# Nanobody substitutions against an ATP synthase delta/epsilon domain

The target is a bacterial protein containing the N-terminal domain of the ATP synthase F1 delta/epsilon subunit. Its site combines beta strands and loops, with hydrophobic side chains flanked by charged ones. The binder is a 125-residue nanobody.

Target: MKKFKFELVGIEKNYLEEEIEALICETDLGEISILANHHPLITVVKKGEIKIKKNGEIQKILLPFDSILEVKENKARILTMFPI

Starting nanobody: DVQLVESGGGLVQPGGSLRLSCAASGRPVSDLIMGWFRQAPGKEREFVVAIFPDGDTLDAVSLEGRFTISRDNAKNTVYLQINSLRPEDTAVYYCASSFFLIIDKRGVRPLDPYWGQGTLVTVSS

Predicted complex (target, then binder):
Amino acid sequence: MKKFKFELVGIEKNYLEEEIEALICETDLGEISILANHHPLITVVKKGEIKIKKNGEIQKILLPFDSILEVKENKARILTMFPI
Amino acid sequence: DVQLVESGGGLVQPGGSLRLSCAASGRPVSDLIMGWFRQAPGKEREFVVAIFPDGDTLDAVSLEGRFTISRDNAKNTVYLQINSLRPEDTAVYYCASSFFLIIDKRGVRPLDPYWGQGTLVTVSS
């Protein structure tokens, strides 16, 4: 299974850095799936459940706020936006 | 650098109710996912219930809705209301804070959390 780097970035640090096989998340235009070597993308992902596929297993991560997904150079980064 | 202090544990009879408190400092509880976990003797710590910044909650289905989380932002405190207590609810109850929760085959757990010291709830058998 081809893999890419996944980062989960919060207010203070990177909370997760892992190699994963897939990222599934919800956007305003519906669900999207990111696989290895995905074309560059920047979008808002909705708060709540995202899924990562790691070593053939699904892990769900619950985001507390809407976040920004940035995909480039075989890396996906979710940056959590904190309201003021 | 969040600090959490639980209180309200004690000895109760089956069928009773108890309210636990978790006073937080260092960061507003409304900025975090706040949760309650418990650890019975000889068992692993397990998820009970959580509250999200927007007020939505997530509870463990196996606990049949007997556990309710609430939050008082002015006091920077979260609460756990435990109803219809059973002997199997005997455990140390922990308050936790984190920015993210993870759900996988091992259950619900906080990512890189801060924990309180725990408060013991004993239900007489």

No design here has been made or tested; all structures and outcomes are computed. Numbering is sequential along each chain, with no antibody scheme. Substitutions are always in the binder, and each mutant is compared with the parent sequence, meaning the best design so far.

## P53F

Is P53F expected to raise or lower binding?

Result: Lower it, most likely by a lot. In CDR2, both proline and phenylalanine rest against target P64 and F65, while binder F99 loses target I11. These contacts hardly explain the drop; proline may hold the loop in a useful shape. P53 stays.

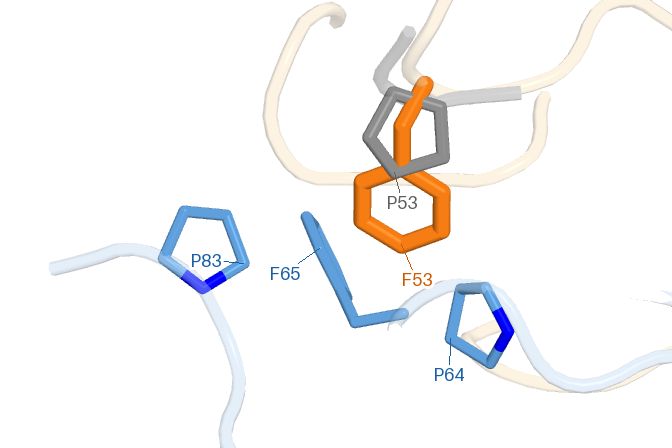
P53F near target P64, F65 and P83, with the old side chain gray, the new one orange and target residues blue. Only one of the repeated predictions is pictured each time, with dashes for its possible hydrogen bonds; the discussion ignores those that don't recur across predictions.

## F100L

Does F100L give a stronger or weaker predicted binder?

Result: Much weaker. F100, in CDR3, sits among target L8, Y15, I61, L63, P64 and T80. Leucine no longer reaches P64 or T80, suggesting it is too small for this largely hydrophobic pocket. A new salt bridge from binder D56 to target K47 does not compensate. F100 stays.

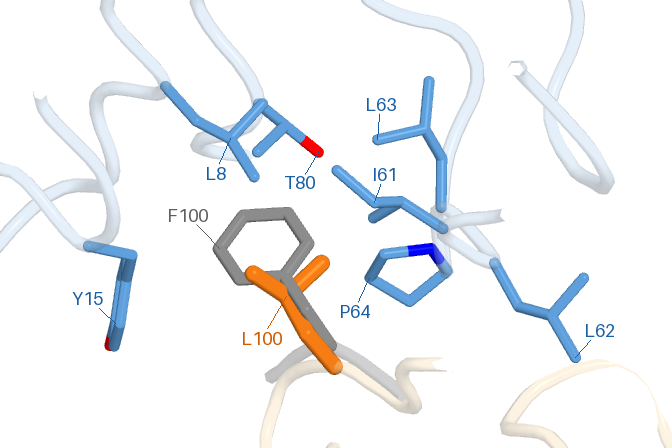
F100L among target L8, Y15, I61, L63, P64 and T80.

## I102V

Does I102V loosen the modelled hold on the target?

Result: No, the hold is about the same. Both side chains at this CDR3 position lie against target Q59, so isoleucine's extra carbon seems to add little. The parent sequence is kept.

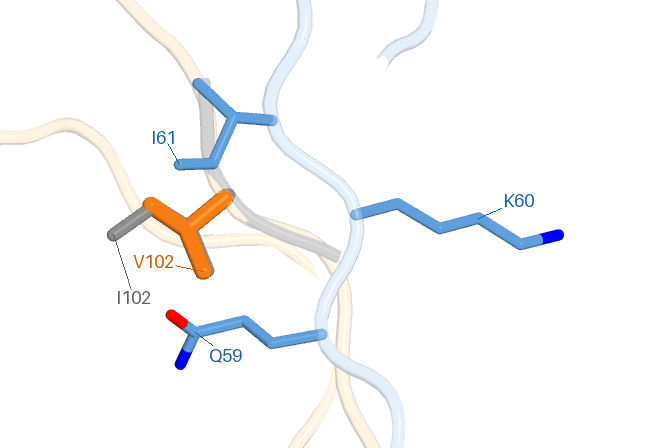
I102V beside target Q59, K60 and I61.

## R109T

Would R109T make predicted binding better or worse?

Result: Neither. This CDR3 arginine only grazes target Q59, and threonine makes no lasting contact, so there is apparently little to lose. R109 stays.

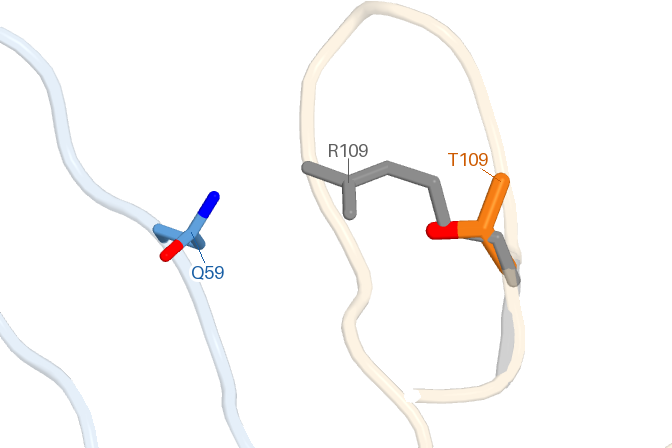
R109T near target Q59.

## I103E

True or false: the I103E mutant and the parent sequence are predicted to bind about equally?

Result: False; the mutant is predicted to bind better. This CDR3 position keeps its backbone hydrogen bond to target K60, but its side chain moves from target L62 to K60. Glutamate may suit the lysine's positive charge, although no salt bridge appears. Binder R27 loses its salt bridge to target E12. I103E is carried forward.

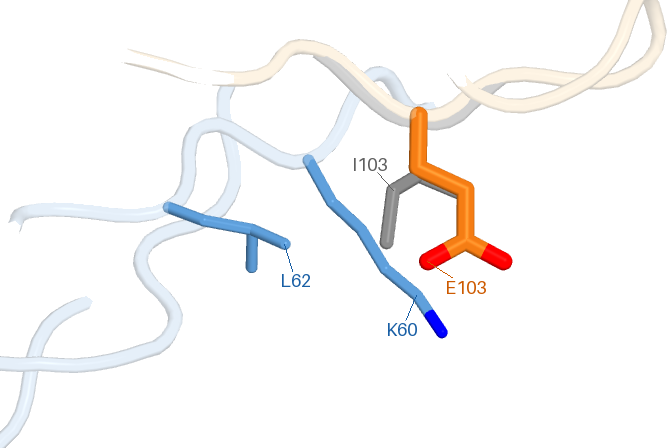
I103E beside target K60 and L62.

## D54K and F99Q

What is the expected impact of D54K with F99Q on binding?

Result: Negative. In CDR2, D54K replaces a salt bridge to target K47 with neighboring positive charges, though it adds contact with target F65. In CDR3, Q99 keeps the phenylalanine's contacts and gains hydrogen bonds to target Y15 and the I11 backbone. Charge reversal is a plausible cause, but neither substitution is isolated. Both are dropped.

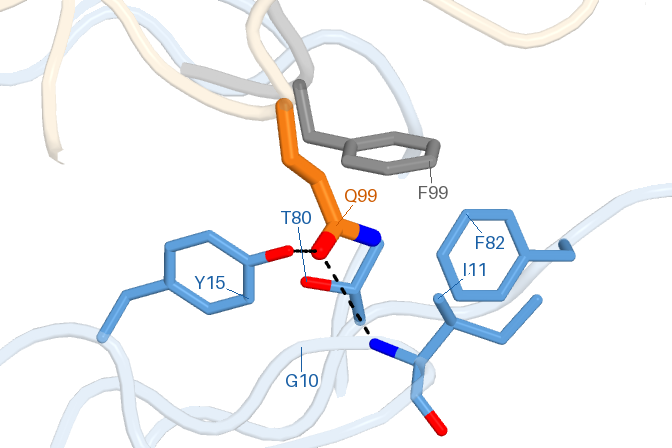
F99Q among target G10, I11, Y15, T80 and F82.

## F100Q

Should F100Q raise or lower predicted binding?

Result: Lower it sharply. Glutamine touches target L8 and I61 but gives up the ring's contacts with G10, Y15, L63, P64 and T80. A flexible polar side chain probably fills this pocket poorly. F100 stays.

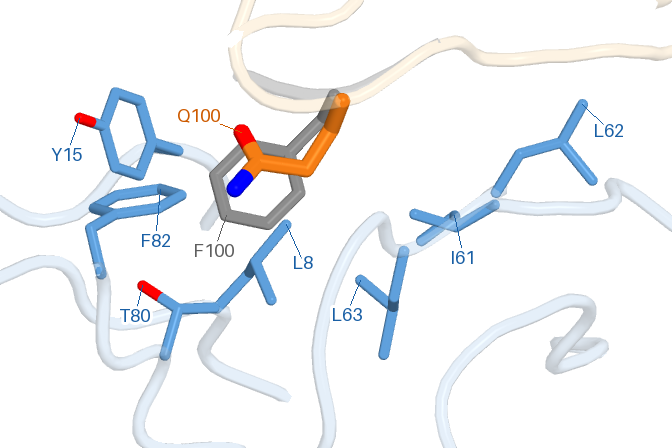
F100Q among target L8, Y15, I61, L63 and T80.

## R109T again

In the current parent sequence, does R109T give a stronger or weaker modelled binder?

Result: Neither; the two are comparable. The faint touch on target Q59 again disappears, supporting the view that this position is peripheral. The substitution is not kept.

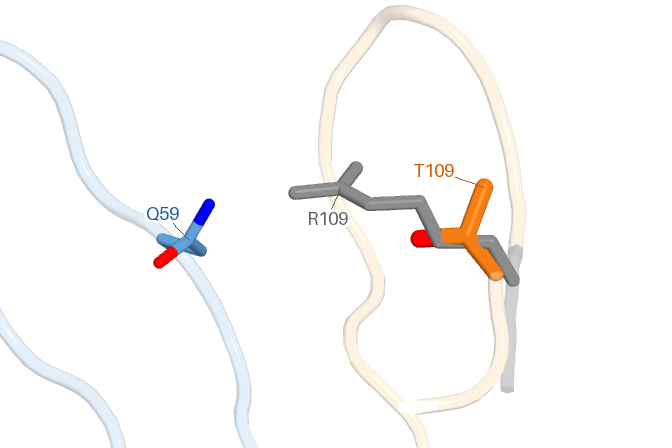
R109T with target Q59.

## L32Y and L58K

Do L32Y and L58K together loosen the predicted hold?

Result: No, it becomes firmer. In CDR1, Y32 brushes target F82, where leucine had no stable partner. In CDR2, K58 settles against target L62, which leucine only skimmed, presumably using its long hydrocarbon stem. Binder R27 and D31 also gain contact with target F82. Broader coverage may explain the gain, though the credit cannot be divided. Both are carried forward.

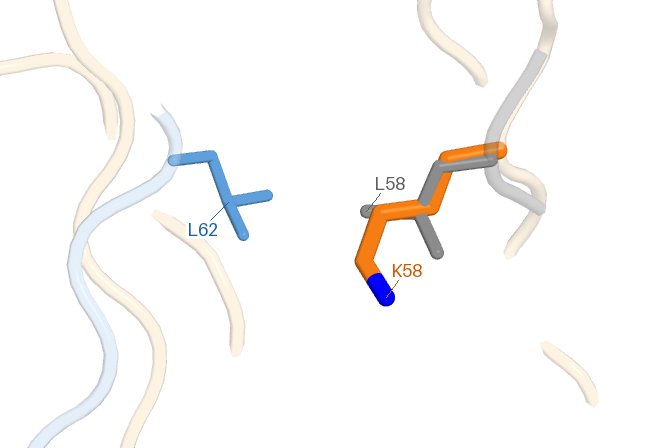
L58K beside target L62.

## F99D and D112N

Would F99D with D112N make modelled binding better or worse?

Result: Better. In CDR3, D99 trades the ring's broad contacts for a hydrogen bond to target Y15, while still touching Y15 and F82. N112, in the same loop, stays against target K13 and Y15 but loses the salt bridge to K13. Binder F100 now reaches target F82, so the smaller residue 99 may let it seat better. The contacts do not fully explain the gain. Both substitutions join the parent sequence.

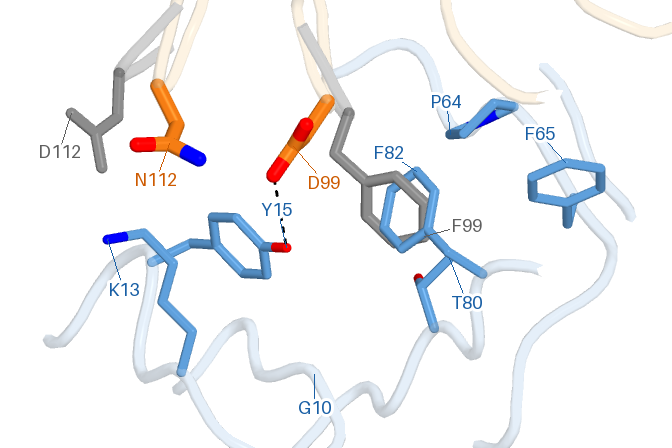
F99D and D112N near target K13, Y15, P64, T80 and F82.

## I33P and D104A

True or false: I33P with D104A leaves predicted binding about the same?

Result: False; this mutant is predicted to bind worse. P33 keeps isoleucine's contact with target P64 but may strain CDR1. In CDR3, alanine cannot make D104's hydrogen bond to target Q59, and binder I102 also loses Q59. Either substitution could be responsible, and neither is kept.

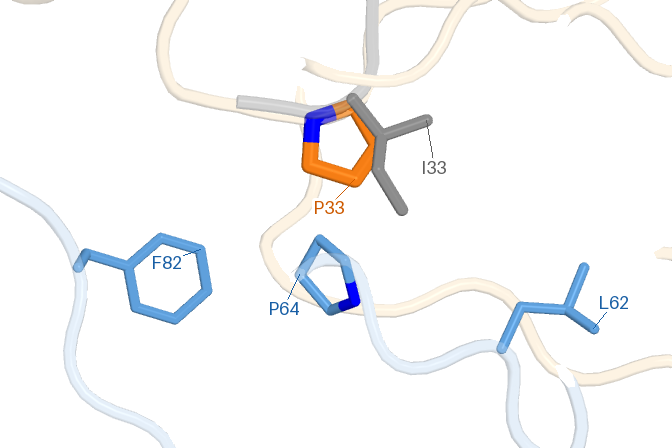
I33P near target L62, P64 and F82.

## D99V and K105L

What impact on binding is expected from D99V with K105L?

Result: Strongly negative. V99 still touches target Y15 and F82 but cannot hydrogen-bond to Y15, and binder F100 loses F82. Farther along CDR3, L105 gives up lysine's marginal contact with target E57. Position 99 looks the likelier cause, but that bond cannot be the whole story, since the unsuccessful mutant with Q99 also bonds to Y15. Both are dropped.

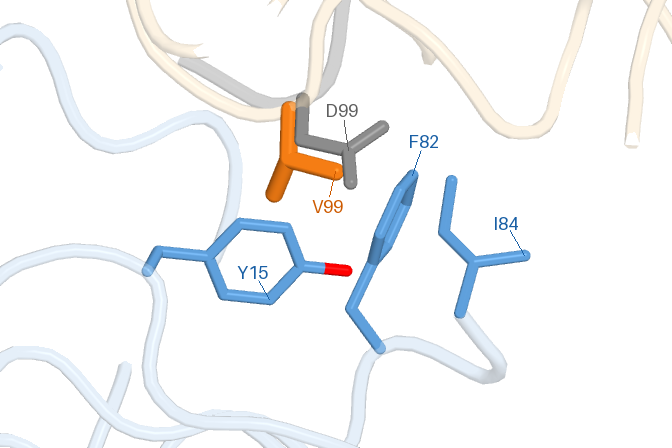
D99V near target Y15, F82 and I84.

## D31W and N112Y

Are D31W and N112Y together expected to raise or lower binding?

Result: Lower it, most likely. In CDR1, tryptophan touches target F82 in place of aspartate's partner, P83. In CDR3, Y112 gains a hydrogen bond to the target Y15 backbone but loses K13. The bulky rings may fit poorly, though the contacts give no clear cause. The parent sequence stands.

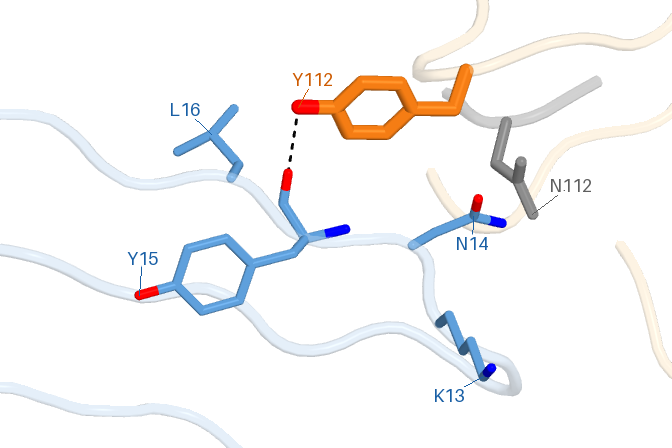
N112Y beside target K13, N14, Y15 and L16.

## Y32F

Is the Y32F mutant a stronger or weaker predicted binder?

Result: Neither; it is comparable. Y32 now rests against target F82, and removing its hydroxyl leaves no persistent contact. That contact therefore seems dispensable. Y32 stays.

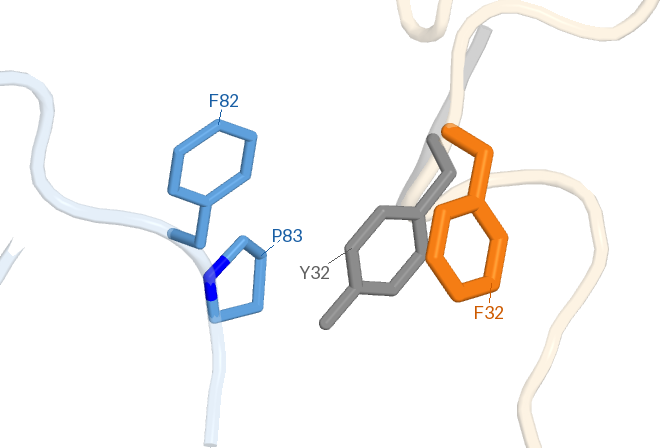
Y32F near target F82 and P83.

## P53G

Does P53G weaken the computed hold on the target?

Result: Yes, greatly. Glycine loses proline's contacts with target P64 and F65, and neighboring binder D54 no longer nestles against target K47. Since phenylalanine also fares badly, proline's compact shape and rigidity probably matter. P53 stays.

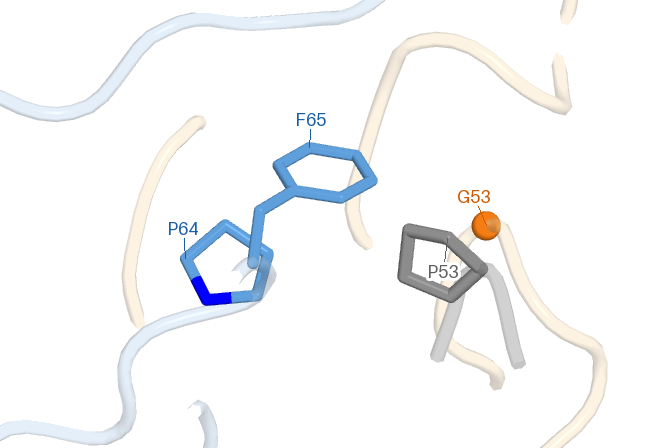
P53G beside target P64 and F65.

## F100L and L101I

Would F100L with L101I make predicted binding better or worse?

Result: Much worse. L100 loses target T80 and F82, and binder D99 loses its hydrogen bond to target Y15. Next along CDR3, I101 preserves leucine's backbone hydrogen bond and side-chain contact with target L62. F100L is the likely cause, given its earlier effect alone. Neither is kept.

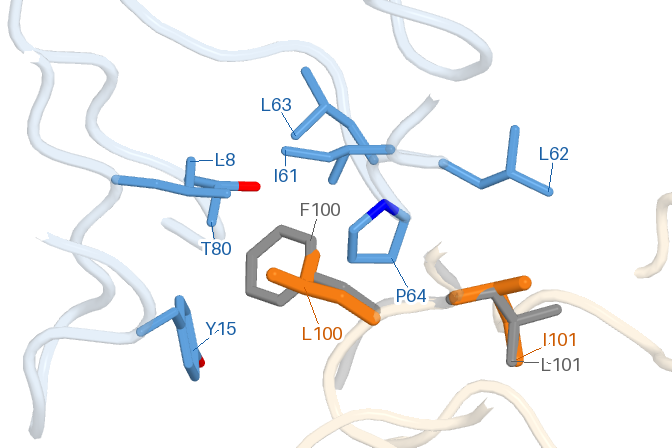
F100L and L101I among target L8, Y15, I61, L62, L63, P64 and T80.

## The resulting design

The best design carries L32Y, L58K, F99D, I103E and D112N. It is predicted to bind far better than the starting nanobody, and its modelled interface is confident.

Final nanobody: DVQLVESGGGLVQPGGSLRLSCAASGRPVSDYIMGWFRQAPGKEREFVVAIFPDGDTKDAVSLEGRFTISRDNAKNTVYLQINSLRPEDTAVYYCASSDFLIEDKRGVRPLNPYWGQGTLVTVSS

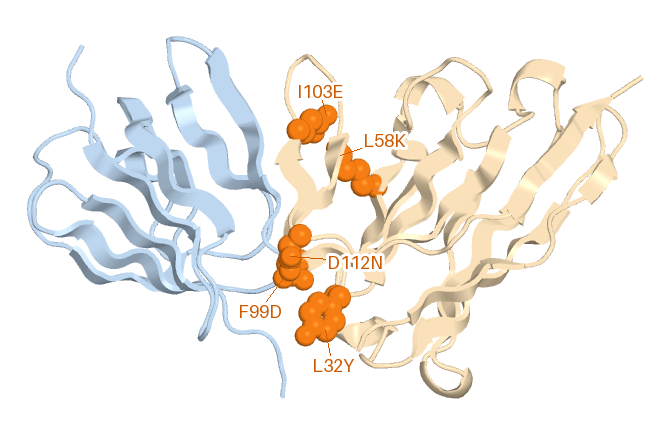
The final complex, with the target pale blue, the binder pale orange and side chains that differ from the start as orange spheres.

## What this target wants

The predictions favor phenylalanine at binder position 100, filling the pocket of target L8, Y15, I61, L63, P64, T80 and F82, and proline at 53, against target P64 and F65. Binder residues 101 and 103 pair through their backbones with target L62 and K60. Glutamate is preferred over isoleucine at 103, even though it lies near the like charge of target E49.

Evidence from paired substitutions is less certain. It favors small polar side chains at binder 99 and 112, beside target Y15, and tyrosine at 32 with lysine at 58, although phenylalanine serves about as well at 32. It also supports keeping binder D54 opposite target K47 and D104 bonded to target Q59. Binder positions 102 and 109 tolerate the smaller residues tried.

The predictions argue most strongly against smaller or polar replacements for binder F100, and against bulk or flexibility in place of P53. More tentatively, they discourage a positive charge facing target K47, valine at binder 99, and large rings at 31 and 112 together.